Nanobody replacements against a cold shock domain-containing protein

The target was a cold shock domain-containing protein from the Terrabacteria group.

Target sequence (possibly a single domain of the protein): MERGVVKWFDGRMGYGFVVDAQGRDVFLHRRVLRRAGRRRLDPGEIVEYEAEVTPRGIKITQLVVRAREPLE

Starting nanobody, numbered sequentially along the chain: EVQLVESGGGLVQAGGSLGLSCSASGLTSGINPLGWYRQAPGKQREFVARIFNVGVIKYADTVKGRFTISRDNAKNTVYLQMNSLKPEDTAVYYCSSRELGRPRYWGQGTLVTVSS

In silico complex, binder last:
């Protein structure tokens, strides 16, 4: 699995992005997030994922959400 | 071992500005945060701002719009530009980092005093 940090996720639009270790945006659709047992993600949460390269970019196919970096 | 060294603290009048910096060494994770916490006398240490090496940023609500965090990855240095300072911003400011699977690290702190 790859590791990334959540850039943003918009529940109204139903998608967001994770940033990989190379600084690339990796697309996350809400269907994949819901299969991982979550409805939303906050910026800075660390996730592990599988992705595929598509003509439109890198798309997450499977997600595991790790605990966030503590704010306090 | 991880080492964090803060600088830039001092005395400033309310409404003024001050820039802090923190030099980091020993970070090994490909995705790692550098950030700032602060502790006022008699209070618990609180989050201020954090930036990942890949550019994802978070601010505490109390400083959003007034403080700007930035990072020079080549120097492993994080900066905190503090504008529109208020007396309630008076605290010891700590540089901090935490990599997955490692304990959180702290600098020694730098004192910021905002006079009214």
């Amino acid at each position: 699995m790859e590791r990334g940090v959540v850039k943003w996720f918009d529940g109204r639009m139903g998608y967001g992005f994770v940033v990989d270790a190379q600084g690339r945006d990796v697309f996350l659709h809400r269907r994949v997030l819901r299969r991982a047992g979550r409805r939303r993600l906050d910026p800075g949460e660390i996730v592990e994922y599988e992705a595929e390269v598509t003509p439109r970019g890198i798309k997450i196919t499977q997600l595991v959400v790790r605990a966030r970096e503590p704010l306090e | 071992e991880v080492q964090l060294v803060e600088s830039g603290g001092g005395l400033v009048q309310a409404g003024g500005s001050l820039g802090l910096s923190c030099s980091a060494s020993g970070l090994t994770s490909g995705i790692n945060p550098l950030g700032w916490y602060r502790q006022a006398p008699g209070k618990q240490r609180e989050f201020v701002a954090r930036i990942f090496n890949v550019g994802v940023i978070k601010y505490a609500d109390t400083v959003k719009g007034r403080f700007t965090i930035s990072r020079d990855n080549a120097k492993n240095t994080v900066y905190l530009q503090m504008n529109s300072l208020k007396p309630e911003d008076t605290a010891v400011y700590y540089c901090s980092s935490r990599e997955l699977g490692r304990p959180r690290y702290w600098g020694q702190g730098t004192l910021v005093t905002v006079s009214s």

Every structure below, and every gain, loss or lack of change, was estimated by computation and not measured.

Candidate 1 combined P33V in CDR1, F52S in CDR2 and G101H in CDR3, and its predicted affinity was higher than that of the starting design. Neither Pro33 nor Gly101 had held a steady contact. Val33 now packed against target Ile46, and His101 hydrogen-bonded to target Glu48 and Arg66. Phe52 had covered target Val5, Gly44 and Ile46, whereas the smaller Ser52 kept only Val5. The new contacts may have outweighed that loss, although no replacement was tested alone. All three were carried forward in the running best.

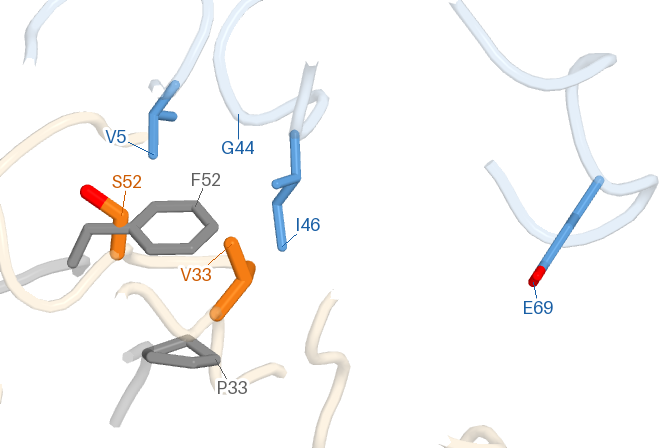
F52S and P33V near target Val5, Gly44 and Ile46, with old side chains in gray, new ones in orange and target residues in blue. In every panel, a dashed line is a polar contact in that particular model; the description keeps to bonds found in a majority of the models.

Candidate 2 paired V33N with R50V in CDR2 and ranked lower than the running best. Asn33 traded packing on target Ile46 for a hydrogen bond to the backbone of target Leu71. Arg50 had formed a salt bridge with target Glu72 and a hydrogen bond to the target's Pro43 backbone, while Val50 merely packed on Leu71 and Glu72. The binder's Lys58 also switched its salt bridge from target Asp42 to Glu72. Removing a positive charge from this acidic area probably contributed.

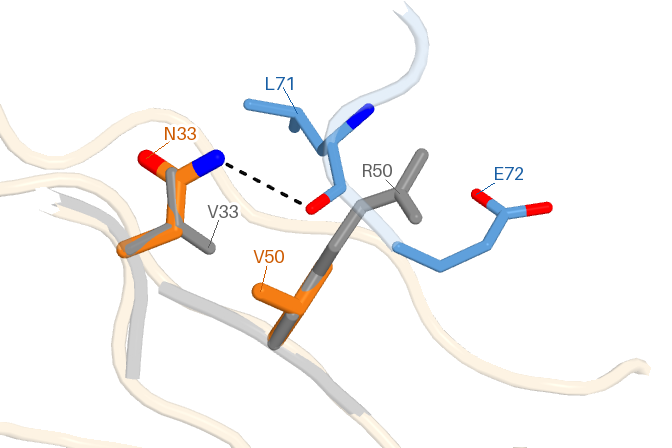
R50V and V33N beside target Leu71 and Glu72, with the old binder laid onto the new pose.

Candidate 3, with I31V in CDR1 and V56Y in CDR2, ranked far lower. Ile31 had lain across target Arg3, Gly4, Val5, Ala21 and Ile46, and Val56 had rested on target Val5, Lys7, Val19 and Pro43. No reliable complex was predicted, so the new contacts were unknown. Shortening one side chain and greatly enlarging the other may have spoiled the fit around target Val5.

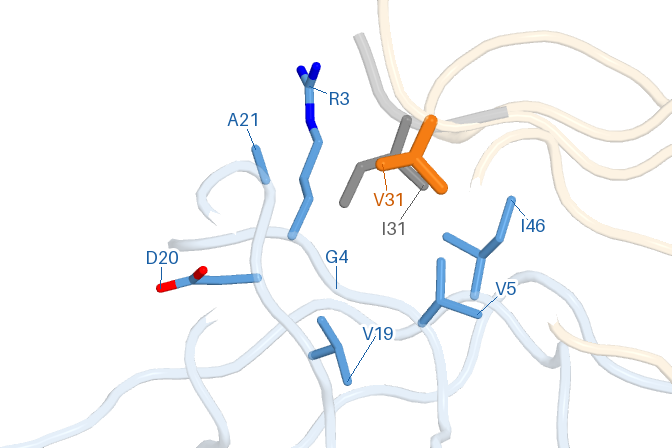
I31V with target Arg3, Gly4, Val5, Ala21 and Ile46.

Candidate 4 carried I31L and, in CDR3, R98Y, and predicted affinity fell sharply. Leucine kept the size and hydrophobicity of Ile31 but moved its branch point. Tyrosine removed the charge of Arg98, which had formed a salt bridge with target Glu69 while lying close to the like-charged target Arg66. The model could not place this binder with confidence, and the two effects could not be separated.

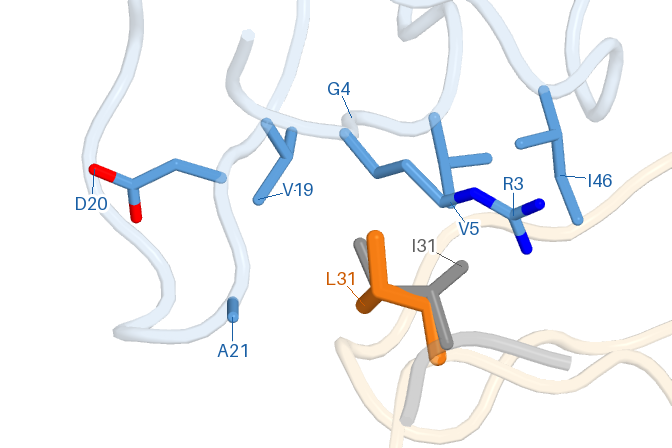
I31L among target Arg3, Gly4, Val5, Val19 and Ala21.

Candidate 5 joined K58P in CDR2 to R98Y, giving a much lower predicted affinity. Pro58 still touched target Pro43 but lacked the salt bridge that Lys58 had made with target Asp42. Tyr98 gave up the bridge to target Glu69 and only grazed target Ile46. The binder shifted, gaining backbone hydrogen bonds to Ile46 but losing the bridge from its Arg50 to target Glu72. The lost charge pairs were a plausible cause.

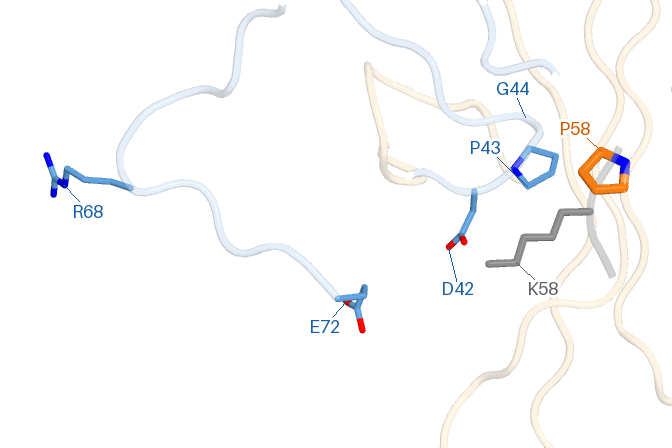
K58P beside target Asp42, Pro43, Arg68 and Glu72.

Candidate 6 made the replacements K58Y and R98M and ranked lower. Tyr58 preserved packing on target Asp42 and Pro43 without the salt bridge, and Met98 scarcely reached target Ile46. The binder's Glu99 gained a bridge to target Arg3, but its Arg50 again lost target Glu72. Neutral side chains removed the possible repulsion from target Arg66 and Arg68, yet this apparently did not repay the lost attractions.

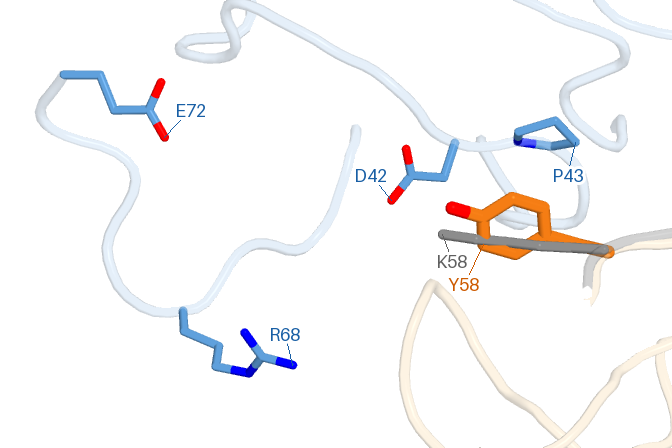
K58Y with target Asp42, Pro43, Arg68 and Glu72.

Candidate 7 introduced R50K and H101Y, and predicted affinity rose substantially. Lys50 retained the packing on target Gly44 and the salt bridge with target Glu72, giving up the backbone hydrogen bond to target Pro43. Tyr101 dropped the histidine's bond to target Arg66, kept one to target Glu48 and added packing on target Arg3. Its larger ring may have suited the long arginine side chain, though the credit belonged to the pair. Both were kept in the new running best.

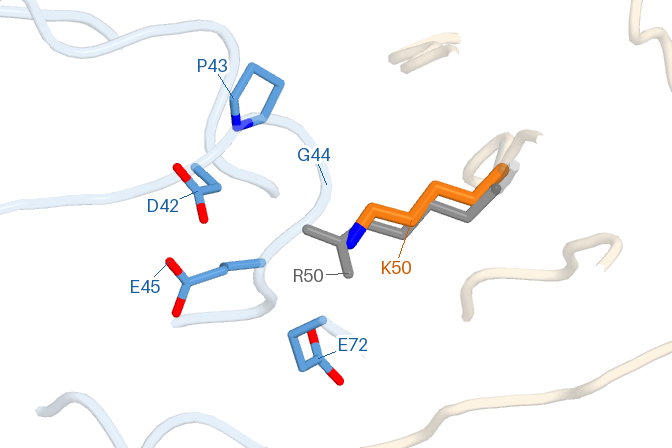
R50K near target Pro43, Gly44 and Glu72.

Candidate 8 combined I31V, S52F and Y101G, and it ranked far below the running best. No dependable pose emerged. Glycine removed the ring that had engaged target Arg3 and Glu48, and valine shortened a side chain spanning target Arg3 to Ala21. Phenylalanine had fitted at position 52 in the starting design, but it may have been crowded now that the binder's Val33 also reached target Ile46.

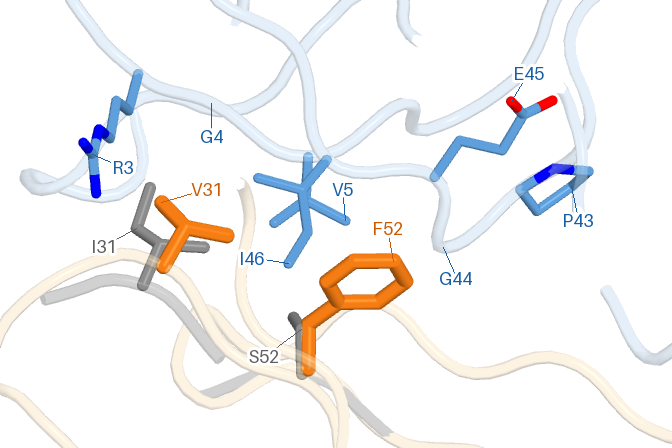
I31V and S52F near target Gly4, Val5, Gly44 and Ile46, with the variant laid onto the earlier design's pose.

Candidate 9 had R98Y and Y101E, both in CDR3, and its predicted affinity was far lower. The binder's position was left uncertain. Tyr98 could not reproduce the salt bridge to target Glu69, and Glu101 put a negative charge where tyrosine had hydrogen-bonded to target Glu48. Repulsion between the two glutamates was possible, but every candidate with R98Y had fared badly, so Y101E could not be singled out.

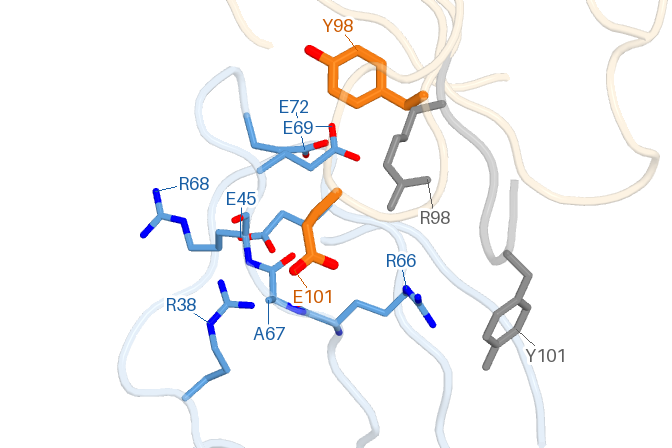
Y101E and R98Y with target Glu45, Arg66 and Glu69, with the variant laid onto the earlier design's pose.

Candidate 10 brought together V54L in CDR2 and L100F in CDR3, and predicted affinity fell. Leu54 met the same target residues as valine had: Val5, Val19 and Ala21. Phe100 kept target Arg3, Ile46 and Glu48 and exchanged Arg66 for Val47. Meanwhile, the binder's Ile31 lost target Val5, Ala21 and Ile46, suggesting that the added bulk had displaced a neighbor's packing.

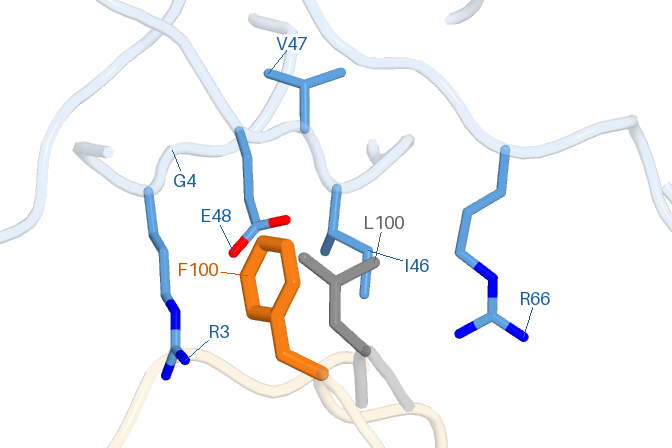
L100F against target Arg3, Ile46, Val47, Glu48 and Arg66.

Candidate 11 paired I31L with R98D and ranked higher. Leu31 kept target Arg3, Gly4, Val5 and Ala21, losing Ile46. Asp98 gave up target Glu69 but formed a salt bridge with target Arg66, turning a like-charge encounter into an attraction. The binder's framework residues Tyr37 and Phe47 also gained contacts with target Glu72. The charge reversal was a likely contributor, and since Leu31 was tolerated here, suspicion for candidate 4 shifted toward R98Y. Both replacements entered the running best.

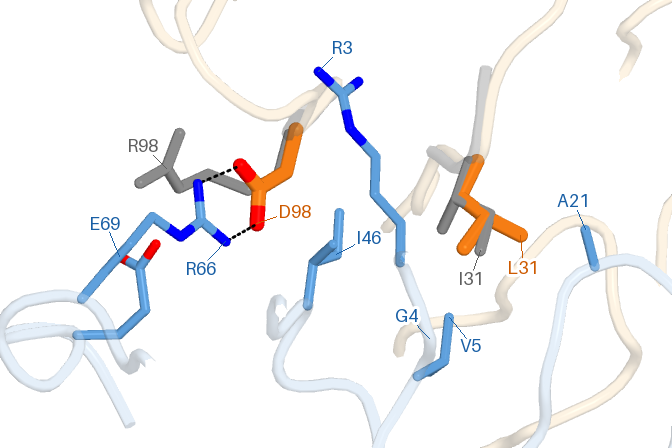
I31L and R98D with target Arg3, Gly4, Val5, Ala21, Arg66 and Glu69.

Candidate 12 restored three starting residues through S52F, D98R and Y101G, and predicted affinity fell steeply. No convincing complex was found. Arg98 replaced the partner of target Arg66 with a like charge, Gly101 had no side chain to offer target Arg3 or Glu48, and Phe52 returned bulk beside target Val5. Any of these could have mattered.

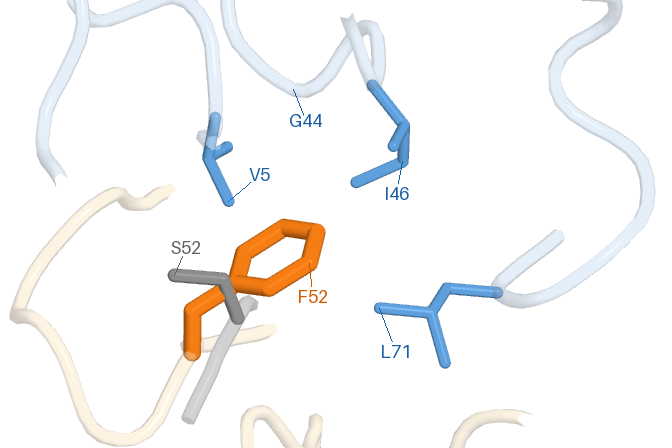
S52F near target Val5, Gly44 and Ile46.

Candidate 13, with L31S, V56I and D98G, ranked much lower. Its pose was too uncertain to read contacts from. Serine would offer little of the leucine's nonpolar packing on target Val5 and Ala21, and glycine could not pair with target Arg66. These losses obscured whether the modest enlargement at position 56, beside target Lys7 and Val19, was acceptable.

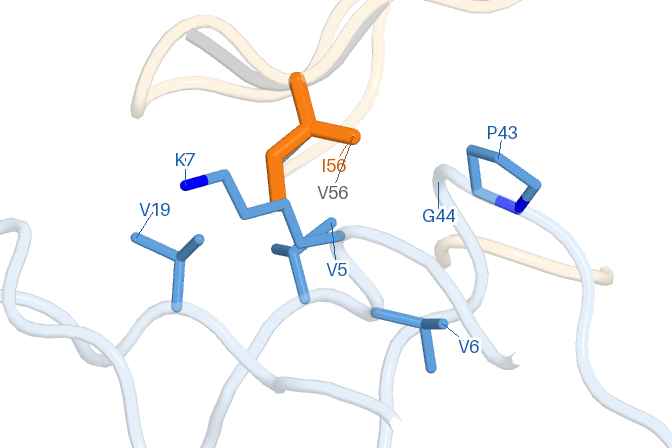
V56I near target Val5, Lys7, Val19 and Pro43, with the variant laid onto the earlier design's pose.

Candidate 14 combined I57F in CDR2 with L100E, for a far lower predicted affinity. Ile57 had only brushed target Pro43, whereas Leu100 had packed among target Arg3, Ile46, Glu48 and Arg66. The new binder could not be placed reliably. Despite the nearby arginines, a carboxylate probably made a poor substitute for leucine against target Ile46 and Glu48.

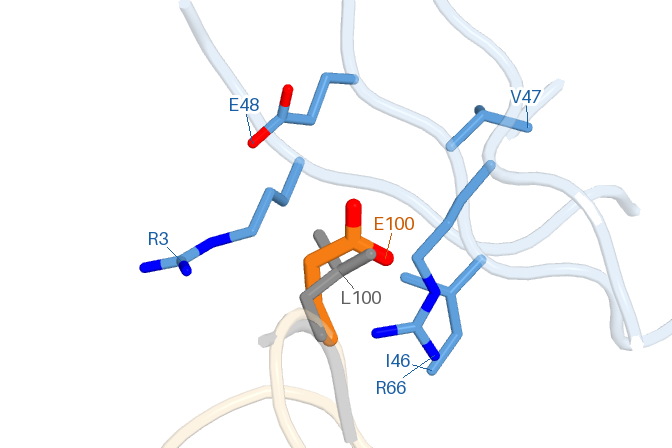
L100E among target Arg3, Ile46, Glu48 and Arg66.

Candidate 15 carried V54T and V56A in CDR2, and predicted affinity fell a long way. Both valines had packed on target Val5 and Val19, with Val54 also reaching target Ala21 and Val56 reaching target Lys7 and Pro43. No trustworthy pose remained. Adding a hydroxyl at one position and trimming the other presumably weakened the cover over this hydrophobic patch.

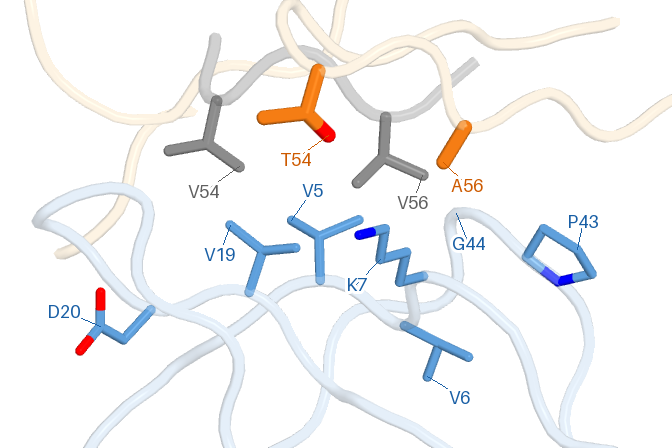
V56A and V54T over target Val5, Lys7, Val19 and Pro43.

Candidate 16 made the replacements S52T and Y101G and ranked far lower, with no well-defined complex. Threonine added just a methyl group to the serine beside target Val5, while glycine erased the packing on target Arg3 and the hydrogen bond to target Glu48. Y101G looked the likelier cause, consistent with candidates 8 and 12, although a tight fit at position 52 could not be excluded.

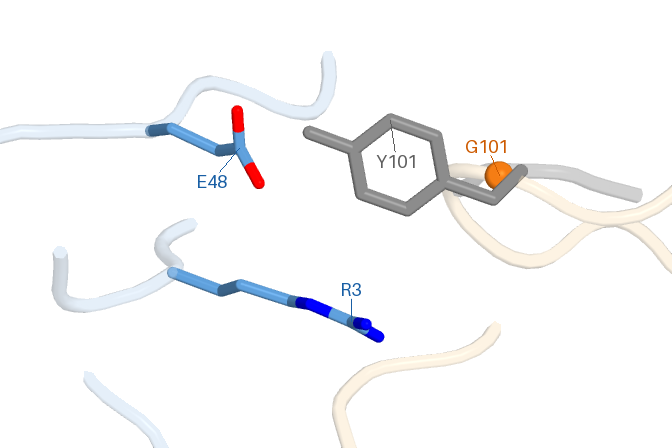
Y101G beside target Arg3 and Glu48.

Candidate 17 paired I57F with L100D, and its predicted affinity was much lower. Phe57, like isoleucine, hardly met target Pro43. Asp100 formed a salt bridge with target Arg3 but lost the leucine's packing, and the binder's Tyr37, Phe47 and Lys50 lost contacts with target Glu72. As with candidate 14, an acid seemed unable to replace nonpolar packing at position 100, though both candidates also carried I57F.

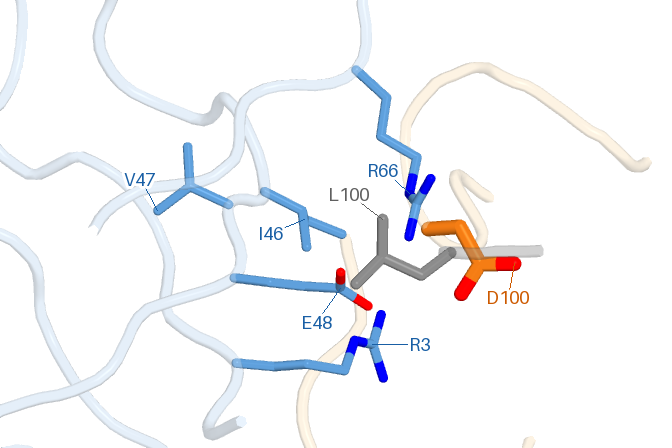
L100D with target Arg3, Ile46, Glu48 and Arg66.

Candidate 18 combined V33L, S52G and D98P, and it ranked well below the running best, by a large margin. The prediction did not settle on a pose. Leucine enlarged the side chain on target Ile46, glycine removed the one on target Val5, and proline eliminated the charge paired with target Arg66 while constraining the CDR3 backbone. Their separate effects remained unknown.

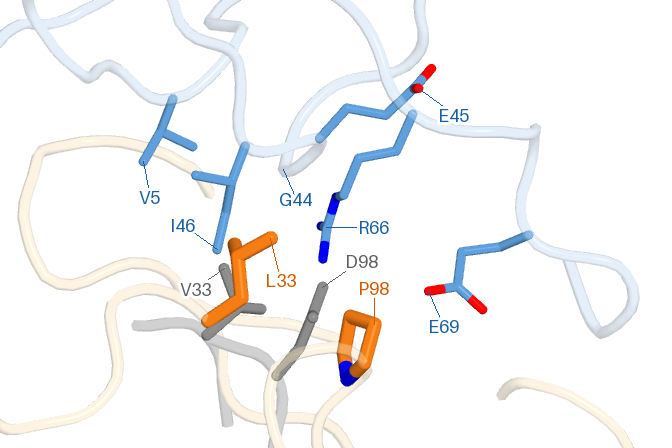
V33L and D98P near target Ile46, Arg66 and Glu69, with the variant laid onto the earlier design's pose.

Candidate 19 restored starting residues through L31I, K50R and S52F, and predicted affinity fell sharply. No credible pose was obtained. Ile31 and Arg50 had previously served at target Val5 and Glu72 in much the same way as leucine and lysine, so the earlier contacts did not explain a drop this large. Crowding between the binder's Phe52 and Val33 was one possibility, since every candidate containing both had lost its pose.

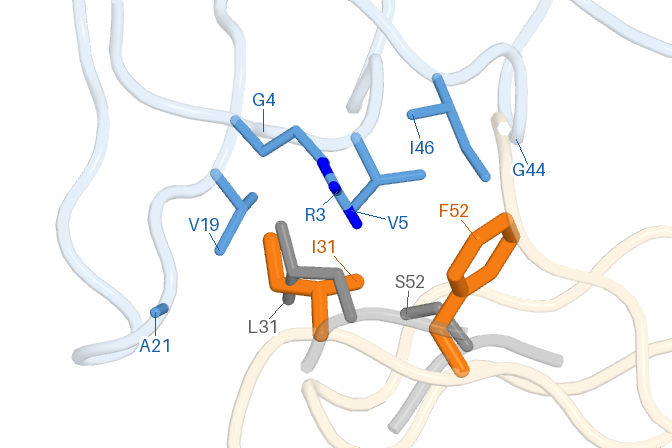
L31I and S52F near target Arg3, Gly4, Val5, Gly44 and Ile46.

Candidate 11 was the best design overall. It differed from the start by I31L, P33V, R50K, F52S, R98D and G101Y, ranked far higher, and had a confidently predicted interface.

Final nanobody sequence: EVQLVESGGGLVQAGGSLGLSCSASGLTSGLNVLGWYRQAPGKQREFVAKISNVGVIKYADTVKGRFTISRDNAKNTVYLQMNSLKPEDTAVYYCSSDELYRPRYWGQGTLVTVSS

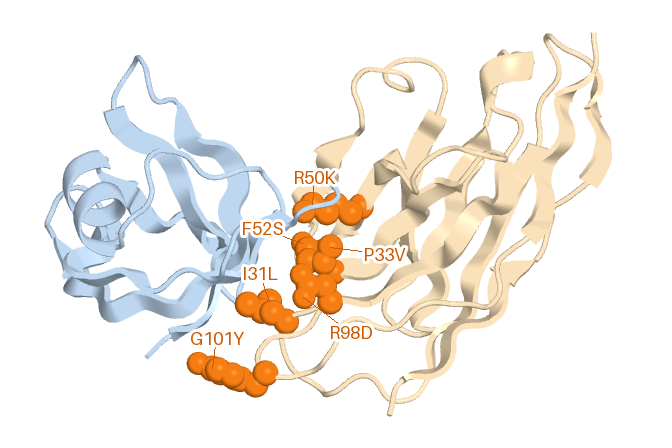
The whole final complex, with the target in pale blue, the binder in pale orange and the side chains that differ from the start as orange spheres.

Because the replacements came in groups, the preferences at single positions were inferences. On the target's strands and the adjoining Ala21, the predictions favored closely fitting aliphatic side chains. These were the binder's Leu31 on target Arg3, Gly4, Val5 and Ala21, its Val54 and Val56 on target Val5 and Val19, and its Val33 and Leu100 on target Ile46. A small serine suited binder position 52, and Tyr101 supplied both a ring for target Arg3 and a hydrogen bond for target Glu48.

Along the target's loops, the predictions favored complementary charges. The binder's Lys50 paired with target Glu72, Lys58 with Asp42 and Glu72, Asp98 with Arg66, and Arg104 with Glu69. Framework residues Tyr37, Phe47 and Trp106 added aromatic contacts around target Leu71 and Glu72.

The predictions argued against removing the positive charge at binder position 50 or 58, placing a neutral residue at 98, introducing an acid at 100 or 101, or reducing Tyr101 to glycine. They also disfavored returning phenylalanine to position 52 alongside Val33, and combinations that shrank, enlarged or added polarity to the aliphatic side chains over target Val5 and Val19.